Student: The target is Peptidase, and its sequence is: MIKSFGHRALKRLYEQDDGSRLPQDMVPRIAAILAALDSAGSPQDLDRPSLRLHPLKGKRQGKWAVTVRANWRITFSMSDGNAFDVDFEDYH
The starting antibody, heavy chain and then light chain, is: VH: EVQLVESGGGLVQPGGSLRLSCAASGFTFDVYNDHWVRQAPGKGLEWVGALRSSGTIHYNSNLKSRFTISRDTSKNTVYLQMNSLRAEDTAVYYCARSPATGGPNRLEYWGQGTLVTVSS VL: DIQMTQSPSSLSASVGDRVTITCRASESILVVISWYQQKPGKAPKLLIYNAKRLQSGVPSRFSGSGSGTDFTLTISSLQPEDFATYYCKQTYSNIRTFGQGTKVEIK

Predicted structure:
């Protein structure tokens, strides 16, 4: 299950099915990634080619990232089959 | 006890119009998406359309020119307006409700359906 | 529109059998699929959502798996009340689509 968000627009999409605060062309894929996080028992359950799952390093060690599209990522941590600090970021 | 009850079905001639209602009661959550799904006799399920909690509406590509979904929140009722009806629109019409949490990917609650027959 | 292709269209089975139904999406839907059971004259009933999440009140003999384009509904030990028609549905697209259905009949 998803227990917390670092991004208000993601929270709004997940809790209210309201994607109006997100890039509209990305909303279907963002929603699908949130569904996958909700179903996941571990980060490896998101290890699919199109998602490009990878661990983050340094200050963000213990977090993971998946690709929405282009430079846009969803980042999260997982513990006991729950996802935390789910965030939506533009990587440069 | 949560409940969805469809009404307004019946016999109508080709080219005619009909409005179906779906009355919702007993729900304790206030964020949901409402769907219409139909089933022709002896056939599978066909999604007709959805009205999201945001007010956005999506339609089956083949039906959107003739069918309109609306909501009256004061009556907790969703409508399906069907125009220019054809014989192939003969079906049981179900309303279904999806919780918004986790995205609109499950039709958790269903009405019992109302039969629409389009025949000369 | 995303096409959902179920197979088989029908099957005959005995009580106690393991039953497997497949659904293929015409493009990746990640895990955004749900499974429904329908008995004659009744409304459909939700079984599984998000590919593998069991709906509350659904017996544990039902399970779902898959990701991307290929998905499976499994009944580990068929019971008399499980003879019904089963549908998959994708919600990845704003335009939802059902599979054609799989009828499970008594042998």
């Amino acid at each position: 299950m998803i227990k917390s968000f670092g991004h208000r627009a993601l929270k709004r999409l997940y809790e209210q099915d309201d994607g109006s605060r997100l890039p509209q062309d990305m909303v279907p894929r963002i929603a699908a990634i949130l569904a996958a996080l909700d179903s996941a028992g571990s980060p490896q359950d998101l290890d699919r080619p199109s998602l490009r799952l990878h661990p983050l390093k340094g200050k963000r060690q213990g977090k993971w990232a998946v690709t929405v599209r282009a430079n846009w990522r969803i980042t999260f941590s997982m513990s006991d089959g729950n996802a935390f600090d789910v965030d939506f970021e533009d990587y440069h | 006890e949560v409940q969805l009850v469809e009404s307004g079905g019946g016999l109508v001639q080709p080219g005619g119009s009909l409005r179906l209602s779906c009355a919702a009661s007993g729900f304790t959550f206030d964020v949901y998406n409402d769907h219409w799904v139909r089933q022709a006799p002896g056939k599978g399920l066909e999604w007709v359309g959805a009205l999201r909690s945001s007010g956005t509406i999506h339609y089956n590509s083949n039906l959107k020119s003739r069918f309109t979904i609306s909501r009256d929140t004061s009556k907790n009722t969703v409508y399906l307006q069907m125009n220019s009806l054809r014989a192939e629109d003969t079906a049981v019409y179900y309303c279904a409700r999806s919780p918004a949490t986790g995205g609109p990917n499950r039709l958790e609650y269903w009405g019992q359906g109302t039969l629409v027959t389009v025949s000369s | 529109d995303i096409q959902m292709t179920q197979s088989p269209s029908s099957l005959s089975a005995s009580v106690g059998d393991r039953v497997t139904i497949t659904c293929r999406a015409s493009e990746s839907i990640l895990v955004v699929i749900s499974w429904y059971q329908q008995k004659p004259g009744k409304a459909p009933k939700l079984l599984i959502y998000n590919a593998k999440r069991l709906q509350s009140g659904v017996p544990s003999r039902f399970s779902g798996s898959g990701s991307g384009t290929d998905f499976t509904l499994t009944i580990s030990s068929l019971q008399p009340e499980d003879f019904a028609t089963y549908y998959c549905k994708q919600t990845y697209s704003n335009i939802r689509t059902f599979g054609q259905g799989t009828k499970v009949e008594i042998k």
Every statement here about structure or binding rests on computed scores and models, not on laboratory measurement. Residues are numbered straight along each chain. The starting design is the first reference. What happens with light Tyr92Trp, in CDR-L3?

Tutor: It ranks worse, so the reference stays as it is. In the reference, light Tyr92 lies against target Ala32, a small residue on a helix. With Trp there, the model no longer settles on a clear pose, so its new contacts can't be read. Trp is aromatic like Tyr but bulkier, and the extra size may be hard to accommodate.

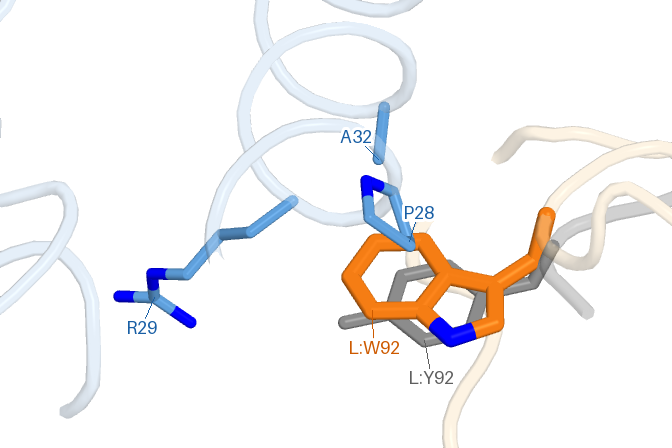
Light Tyr92Trp near target Pro28, Arg29 and Ala32, with the old side chain in gray, the new one in orange and the target in blue. These views use one predicted model apiece and draw its polar contacts as dashes; some don't hold up in repeat predictions, and the text doesn't count them.

Student: Next is a pair, heavy Asn105Val/light Asn50Tyr, in CDR-H3 and CDR-L2. How does it fare?

Tutor: This design also ranks worse and is set aside. Heavy Asn105 has only a faint contact with target Ala35, while light Asn50 rests against Ala35 and hydrogen-bonds to Ser39 through its own backbone. Neither replacement has a dependable placement in the model. Tyr is much larger than Asn and may disturb that close contact, but the two swaps come together, so the blame can't be divided.

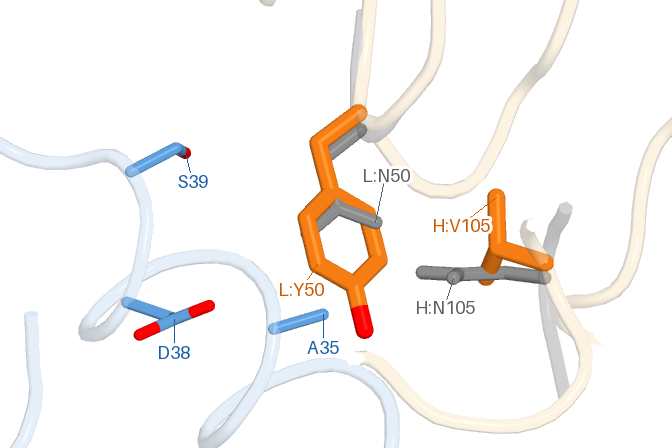
Light Asn50Tyr and heavy Asn105Val near target Ala35, Asp38 and Ser39.

Student: And heavy Gly102Arg/Pro104Val, both in CDR-H3?

Tutor: The pair ranks better and becomes the reference. Heavy Gly102 starts with only a backbone-to-backbone hydrogen bond to target Tyr14. Arg102 keeps that bond, lies against Tyr14 and Asp38, and forms a salt bridge with Asp38. Heavy Val104 still touches Asp17, as Pro104 does. The new pairing of opposite charges is the likelier source of the gain, though no variant here separates the two swaps.

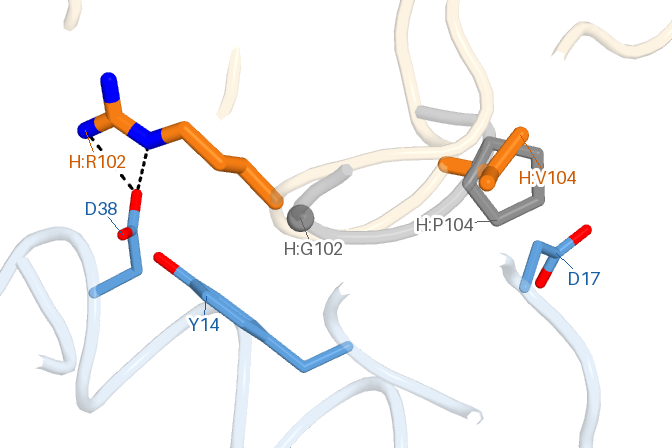
Heavy Gly102Arg and Pro104Val near target Tyr14, Asp17 and Asp38.

Student: With those two carried forward, what does heavy Asn105Tyr do?

Tutor: It ranks about level with the reference and isn't carried forward. Asn105 only grazes target Ala35. Tyr105 leans on Ala31 and Ala35, and its side chain hydrogen-bonds to the backbone of Ala31. Those contacts look useful on paper, yet they bring no predicted advantage. A fuller contact list is not automatically a better design.

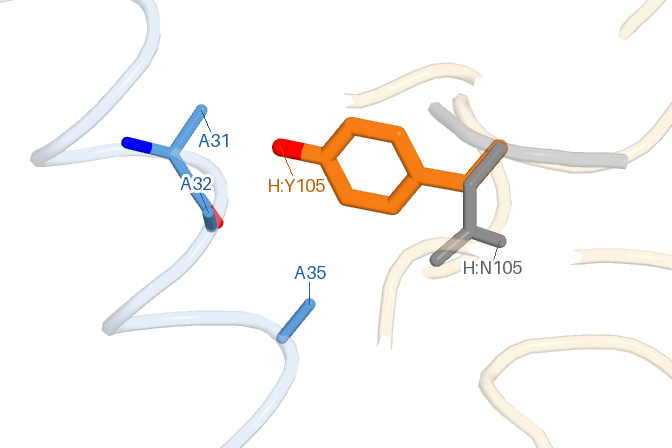
Heavy Asn105Tyr near target Ala31, Ala32 and Ala35.

Student: Now the light chain again: Leu30Ala/Asn94Met, in CDR-L1 and CDR-L3?

Tutor: This one ranks far worse, so the reference holds. Light Leu30 sits against target Ala32, Ile33 and Leu51, a largely greasy patch. Ala is nonpolar too, but much smaller, and probably fills less of that space. Light Asn94 has just a marginal contact with Pro28. The variant's pose is too uncertain to show what either new residue does, and the pair leaves their shares unresolved.

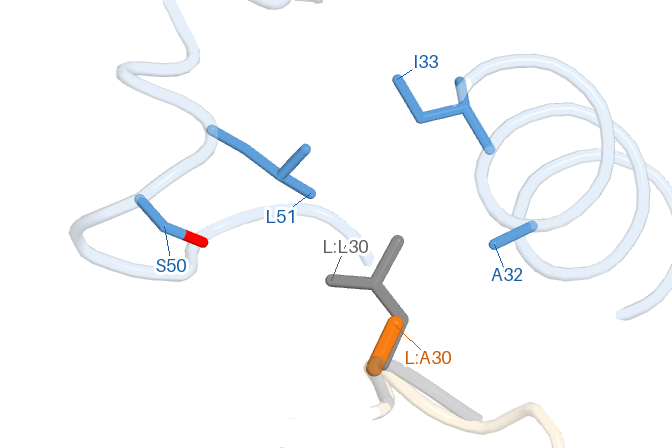
Light Leu30Ala, laid onto the earlier design's pose, near target Ala32, Ile33, Ser50 and Leu51.

Student: What about heavy Ala100Tyr/light Asn50Tyr?

Tutor: It ranks worse, and neither swap is kept. Heavy Ala100, in CDR-H3, shares a backbone-to-backbone hydrogen bond with target Asp17, and light Asn50 hydrogen-bonds to Ser39. The model gives no reliable position for either Tyr. Both swaps put a large ring where a smaller residue sits, which may strain the fit. Light Tyr50 has now appeared in two losing pairs, but never alone.

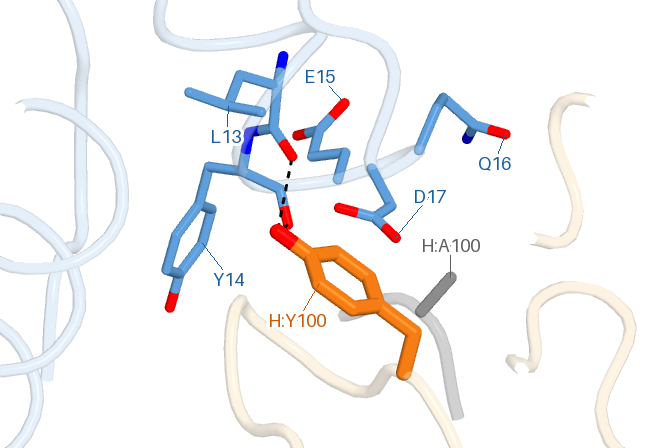
Heavy Ala100Tyr near target Leu13, Tyr14, Glu15, Gln16 and Asp17.

Student: Light Leu30 comes up again, this time by itself, as Leu30Tyr. What is the result?

Tutor: Far worse, and here the loss belongs to this swap alone. Leu30 is still the residue resting on target Ala32, Ile33 and Leu51. Tyr is larger and carries a polar hydroxyl, so it may suit this nonpolar patch poorly. Its own contacts can't be trusted, because the predicted pose is unclear. The reference keeps Leu30.

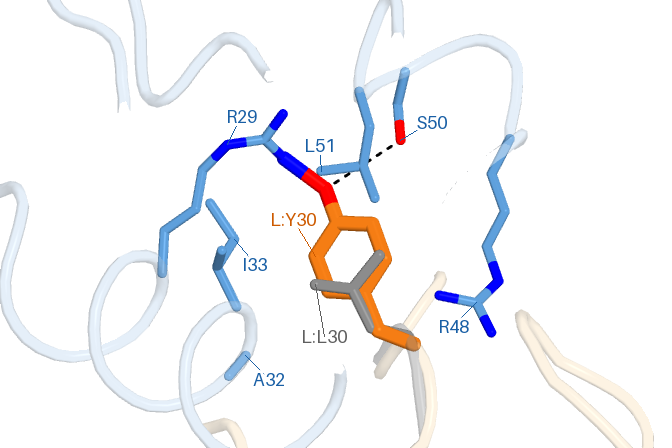
Light Leu30Tyr near target Arg29, Ala32, Ile33, Arg48, Ser50 and Leu51.

Student: Then heavy Val31Pro/Arg102Leu, in CDR-H1 and CDR-H3?

Tutor: The design ranks far worse and is dropped. Heavy Val31 touches target Gln16, and Arg102 holds the salt bridge with Asp38 as well as its contacts with Tyr14. Leu can't carry the positive charge that a salt bridge needs, which may explain part of the loss. Pro31 changes at the same time, though, and the model doesn't place the variant with confidence.

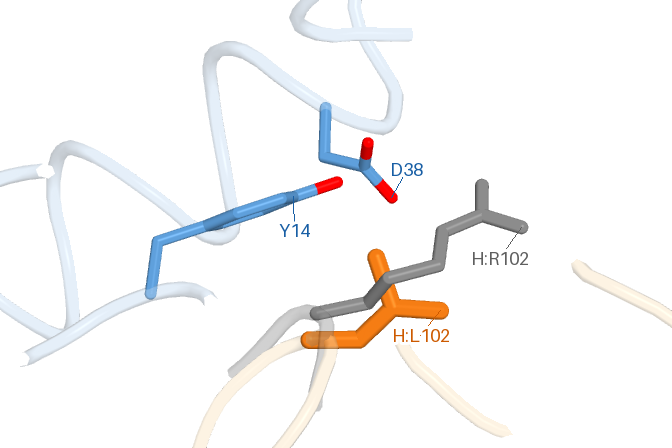
Heavy Arg102Leu near target Tyr14 and Asp38.

Student: How does heavy Ala100Gly/Arg102Val compare, with both swaps in CDR-H3?

Tutor: It is expected to hurt: the pair ranks worse than the reference, which stays. Ala100 bonds backbone to backbone with target Asp17, and Arg102 pairs with Asp38. Val is uncharged, so that salt bridge can't survive the swap. How much Gly100 adds to the loss is unknown, and the uncertain pose offers no help.

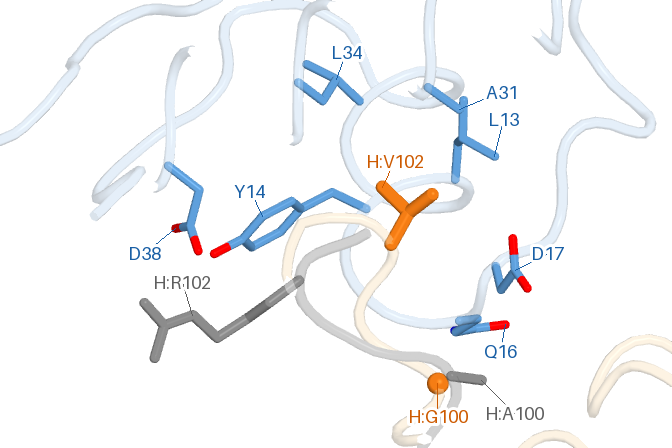
Heavy Arg102Val and Ala100Gly near target Leu13, Tyr14, Gln16, Asp17, Ala31, Leu34 and Asp38.

Student: Suppose position 102 keeps its positive charge. What about heavy Arg52Ser/Arg102Lys?

Tutor: That ranks far worse, and the reference is unchanged. Arg52, in CDR-H2, forms a salt bridge with target Asp17, and uncharged Ser can't replace it. Lys102 could in principle still pair with Asp38, but the model shows no settled pose in which to check. The loss of charge at 52 is a reasonable suspect. Whether Lys102 is also harmful stays open.

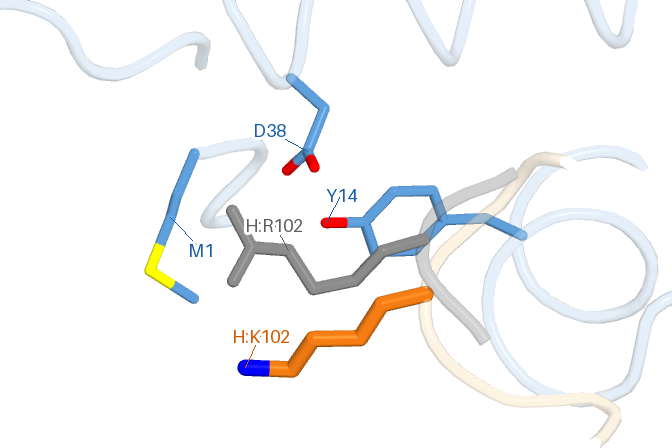
Heavy Arg102Lys near target Met1, Tyr14 and Asp38.

Student: Next is heavy Val31His, a lone swap in CDR-H1. Where does it rank?

Tutor: Far better, and it becomes the new reference. The contacts don't explain why: Val31 rests against target Gln16, and so does His31. His is more polar than Val, which may suit a polar neighbor like Gln, but that is only a guess. The swap stands alone, so the predicted gain is its own.

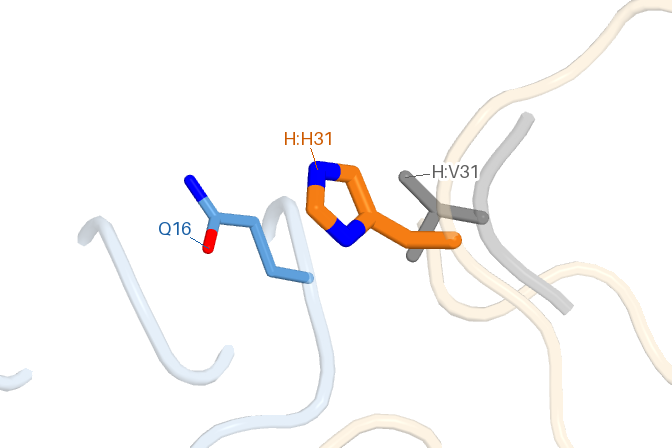
Heavy Val31His near target Gln16.

Student: With His31 in place, what does light Val32Leu do in CDR-L1?

Tutor: It ranks far worse and isn't kept. Val32 touches target Ala32. Leu32 touches Ala32 and also reaches Ala35, but its neighbors lose ground: light Leu30 gives up Ile33, light Val31 gives up Ala35, and light Tyr92 gives up Arg29. The slightly larger side chain probably shifts the packing around it, costing more than it adds.

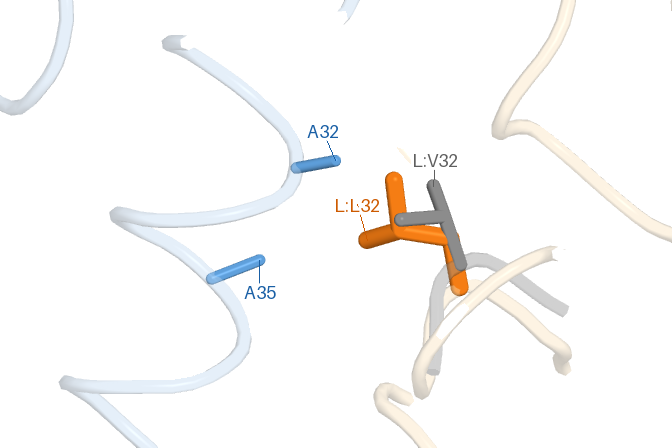
Light Val32Leu near target Ala32 and Ala35.

Student: And heavy Ser53Asn/His58Tyr, both in CDR-H2?

Tutor: This pair ranks better, so both swaps join the reference. Ser53 has only a slight contact with target Gln16. Asn53 lies against Gln16, and its side chain hydrogen-bonds to that residue's backbone. Position 58 has no lasting target contact before or after. Elsewhere, light Ser67 gains a hydrogen bond to Arg48, while light Val31 loses Ala35. Asn's longer polar side chain plausibly helps, but Tyr58's share is untested.

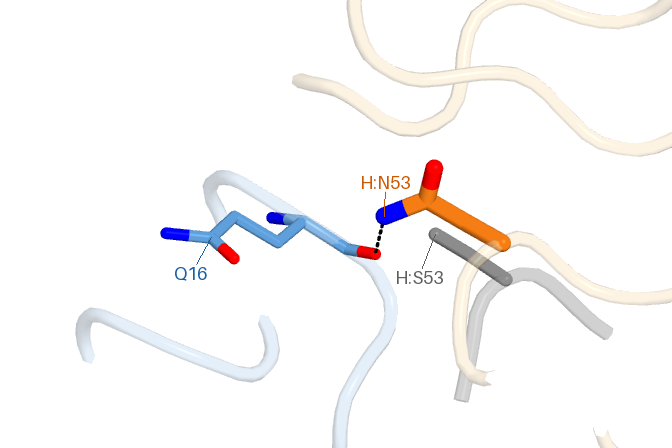
Heavy Ser53Asn near target Gln16.

Student: Does heavy Arg52Lys/light Tyr92Ile work against this newer reference?

Tutor: No, it ranks far worse, and the reference stays. Lys52 keeps the salt bridge with target Asp17, so the charge pairing survives. On the light chain, Tyr92 spans Pro28, Arg29 and Ala32, whereas Ile92 touches only Ala32. Losing the broad aromatic ring is the more visible damage, although the paired design can't prove it is the cause.

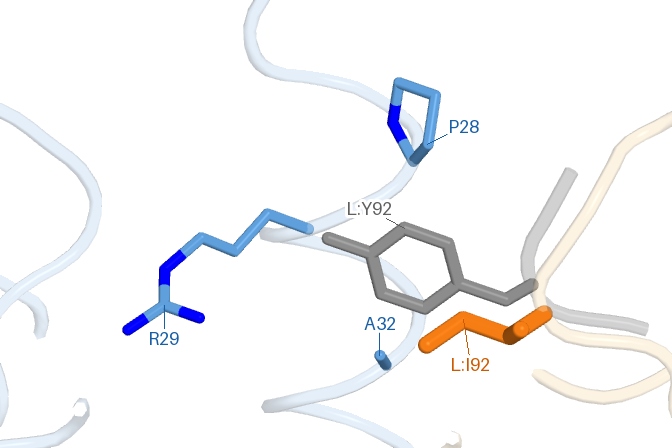
Light Tyr92Ile near target Pro28, Arg29 and Ala32.

Student: What if heavy Arg102Leu is made without any partner?

Tutor: It ranks far worse, and this time the result isolates the position. Leu102 keeps the backbone-to-backbone hydrogen bond with target Tyr14 and still lies against Tyr14 and Asp38. What disappears is the salt bridge with Asp38 and the contact with Met1. The lost charge pairing is the likeliest reason, so Arg102 remains in the reference.

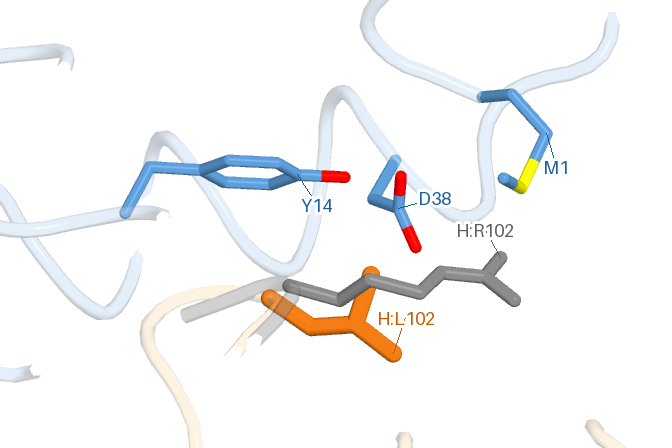
Heavy Arg102Leu near target Met1, Tyr14 and Asp38.

Student: And light Ser28Gln, in CDR-L1?

Tutor: Its rank is essentially unchanged, so the reference keeps Ser28. Ser28 makes no stable target contact. The longer Gln reaches toward Arg48 and Ser50 but meets them only weakly, which fits the lack of any clear effect.

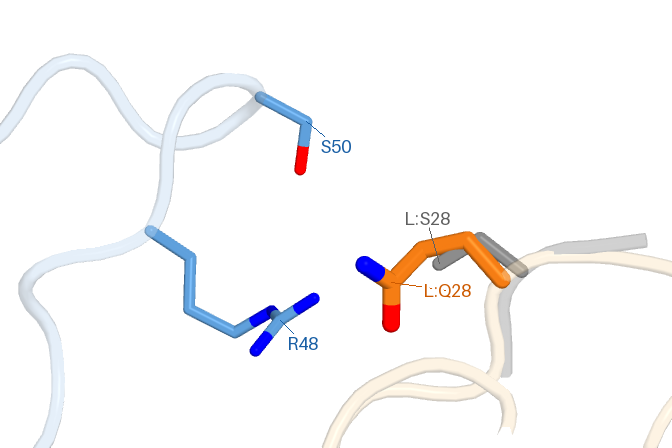
Light Ser28Gln near target Arg48 and Ser50.

Student: How about heavy Val104Pro/light Val31Ser?

Tutor: The pair ranks worse and is not adopted. Heavy Val104 has no stable contact in this reference, while Pro104 touches target Asp17. Light Val31 rests on Ala36, but Ser31 makes only weak contact with Ala35 and Ala36, and light Arg53 loses its contact with Ser39. Polar Ser may suit the alanine surface less well than Val, though the two swaps can't be separated.

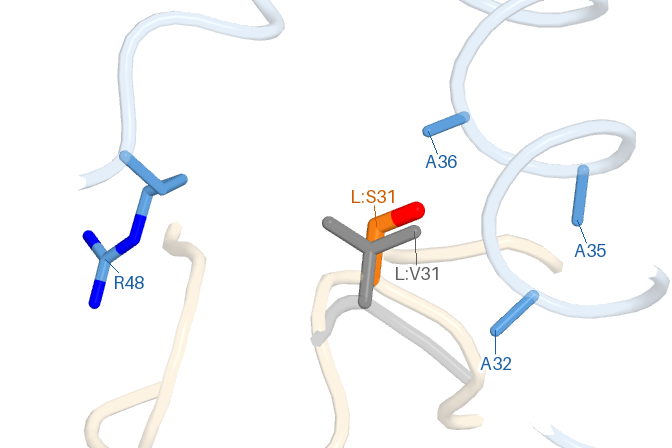
Light Val31Ser near target Ala32, Ala35, Ala36 and Arg48.

Student: And heavy His31Thr/Asn33His, in CDR-H1?

Tutor: Far worse, so both original residues stay. His31 lies against target Gln16, and Asn33 hydrogen-bonds to Asp17. The variant has no trustworthy pose, so the fate of those contacts is unknown. Thr lacks the ring of His, and His33 is bulkier than Asn; either change could matter, and the pair doesn't say which.

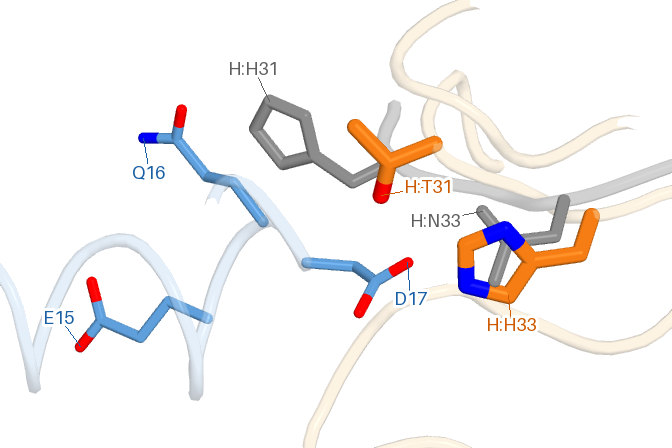
Heavy Asn33His and His31Thr near target Glu15, Gln16 and Asp17.

Student: Which design is the overall best, then?

Tutor: The last reference, which ranks far better than the start. It carries heavy Val31His, Ser53Asn, His58Tyr, Gly102Arg and Pro104Val, on an unchanged light chain. Its sequence, heavy chain and then light chain, is: VH: EVQLVESGGGLVQPGGSLRLSCAASGFTFDHYNDHWVRQAPGKGLEWVGALRNSGTIYYNSNLKSRFTISRDTSKNTVYLQMNSLRAEDTAVYYCARSPATRGVNRLEYWGQGTLVTVSS VL: DIQMTQSPSSLSASVGDRVTITCRASESILVVISWYQQKPGKAPKLLIYNAKRLQSGVPSRFSGSGSGTDFTLTISSLQPEDFATYYCKQTYSNIRTFGQGTKVEIK

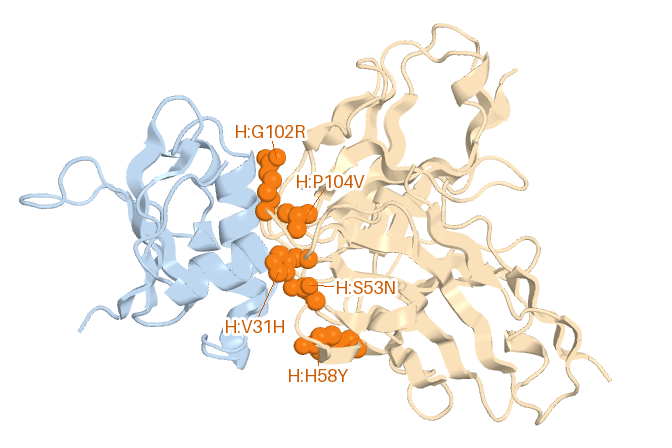
The whole final complex, with the target in pale blue, the binder in pale orange and the side chains that differ from the start as orange spheres.

Student: So what does this target want from a binder?

Tutor: The predictions favor two kinds of contact. The heavy chain meets a polar, acidic edge. Arg102 is its clearest need: it pairs with target Asp38, and Leu alone there is expected to hurt badly. Arg52 pairs with Asp17, but its replacements were only tried alongside other swaps, so its own weight is less certain. His31 is favored over Val beside Gln16, for reasons the contacts don't reveal. Asn53 looks helpful at the same residue, with some doubt because Tyr58 arrives with it.

The light chain needs close-fitting, mostly nonpolar side chains against the target's alanine-rich helix. Leu30 and Val32 are the firmest choices: Tyr at 30 and Leu at 32 each rank far worse alone. Tyr92 is favored over Trp, and probably over Ile. Val31 and the smaller Asn50 also look worth keeping, though the evidence comes from paired swaps.

The predictions advise against removing the charge at heavy 102, and against resizing light 30 or 32 just to gain a contact. Heavy 105 and light 28 are more forgiving, since Tyr and Gln there change little. Above all, judge the whole interface: an added contact can bring no benefit, or cost its neighbors theirs.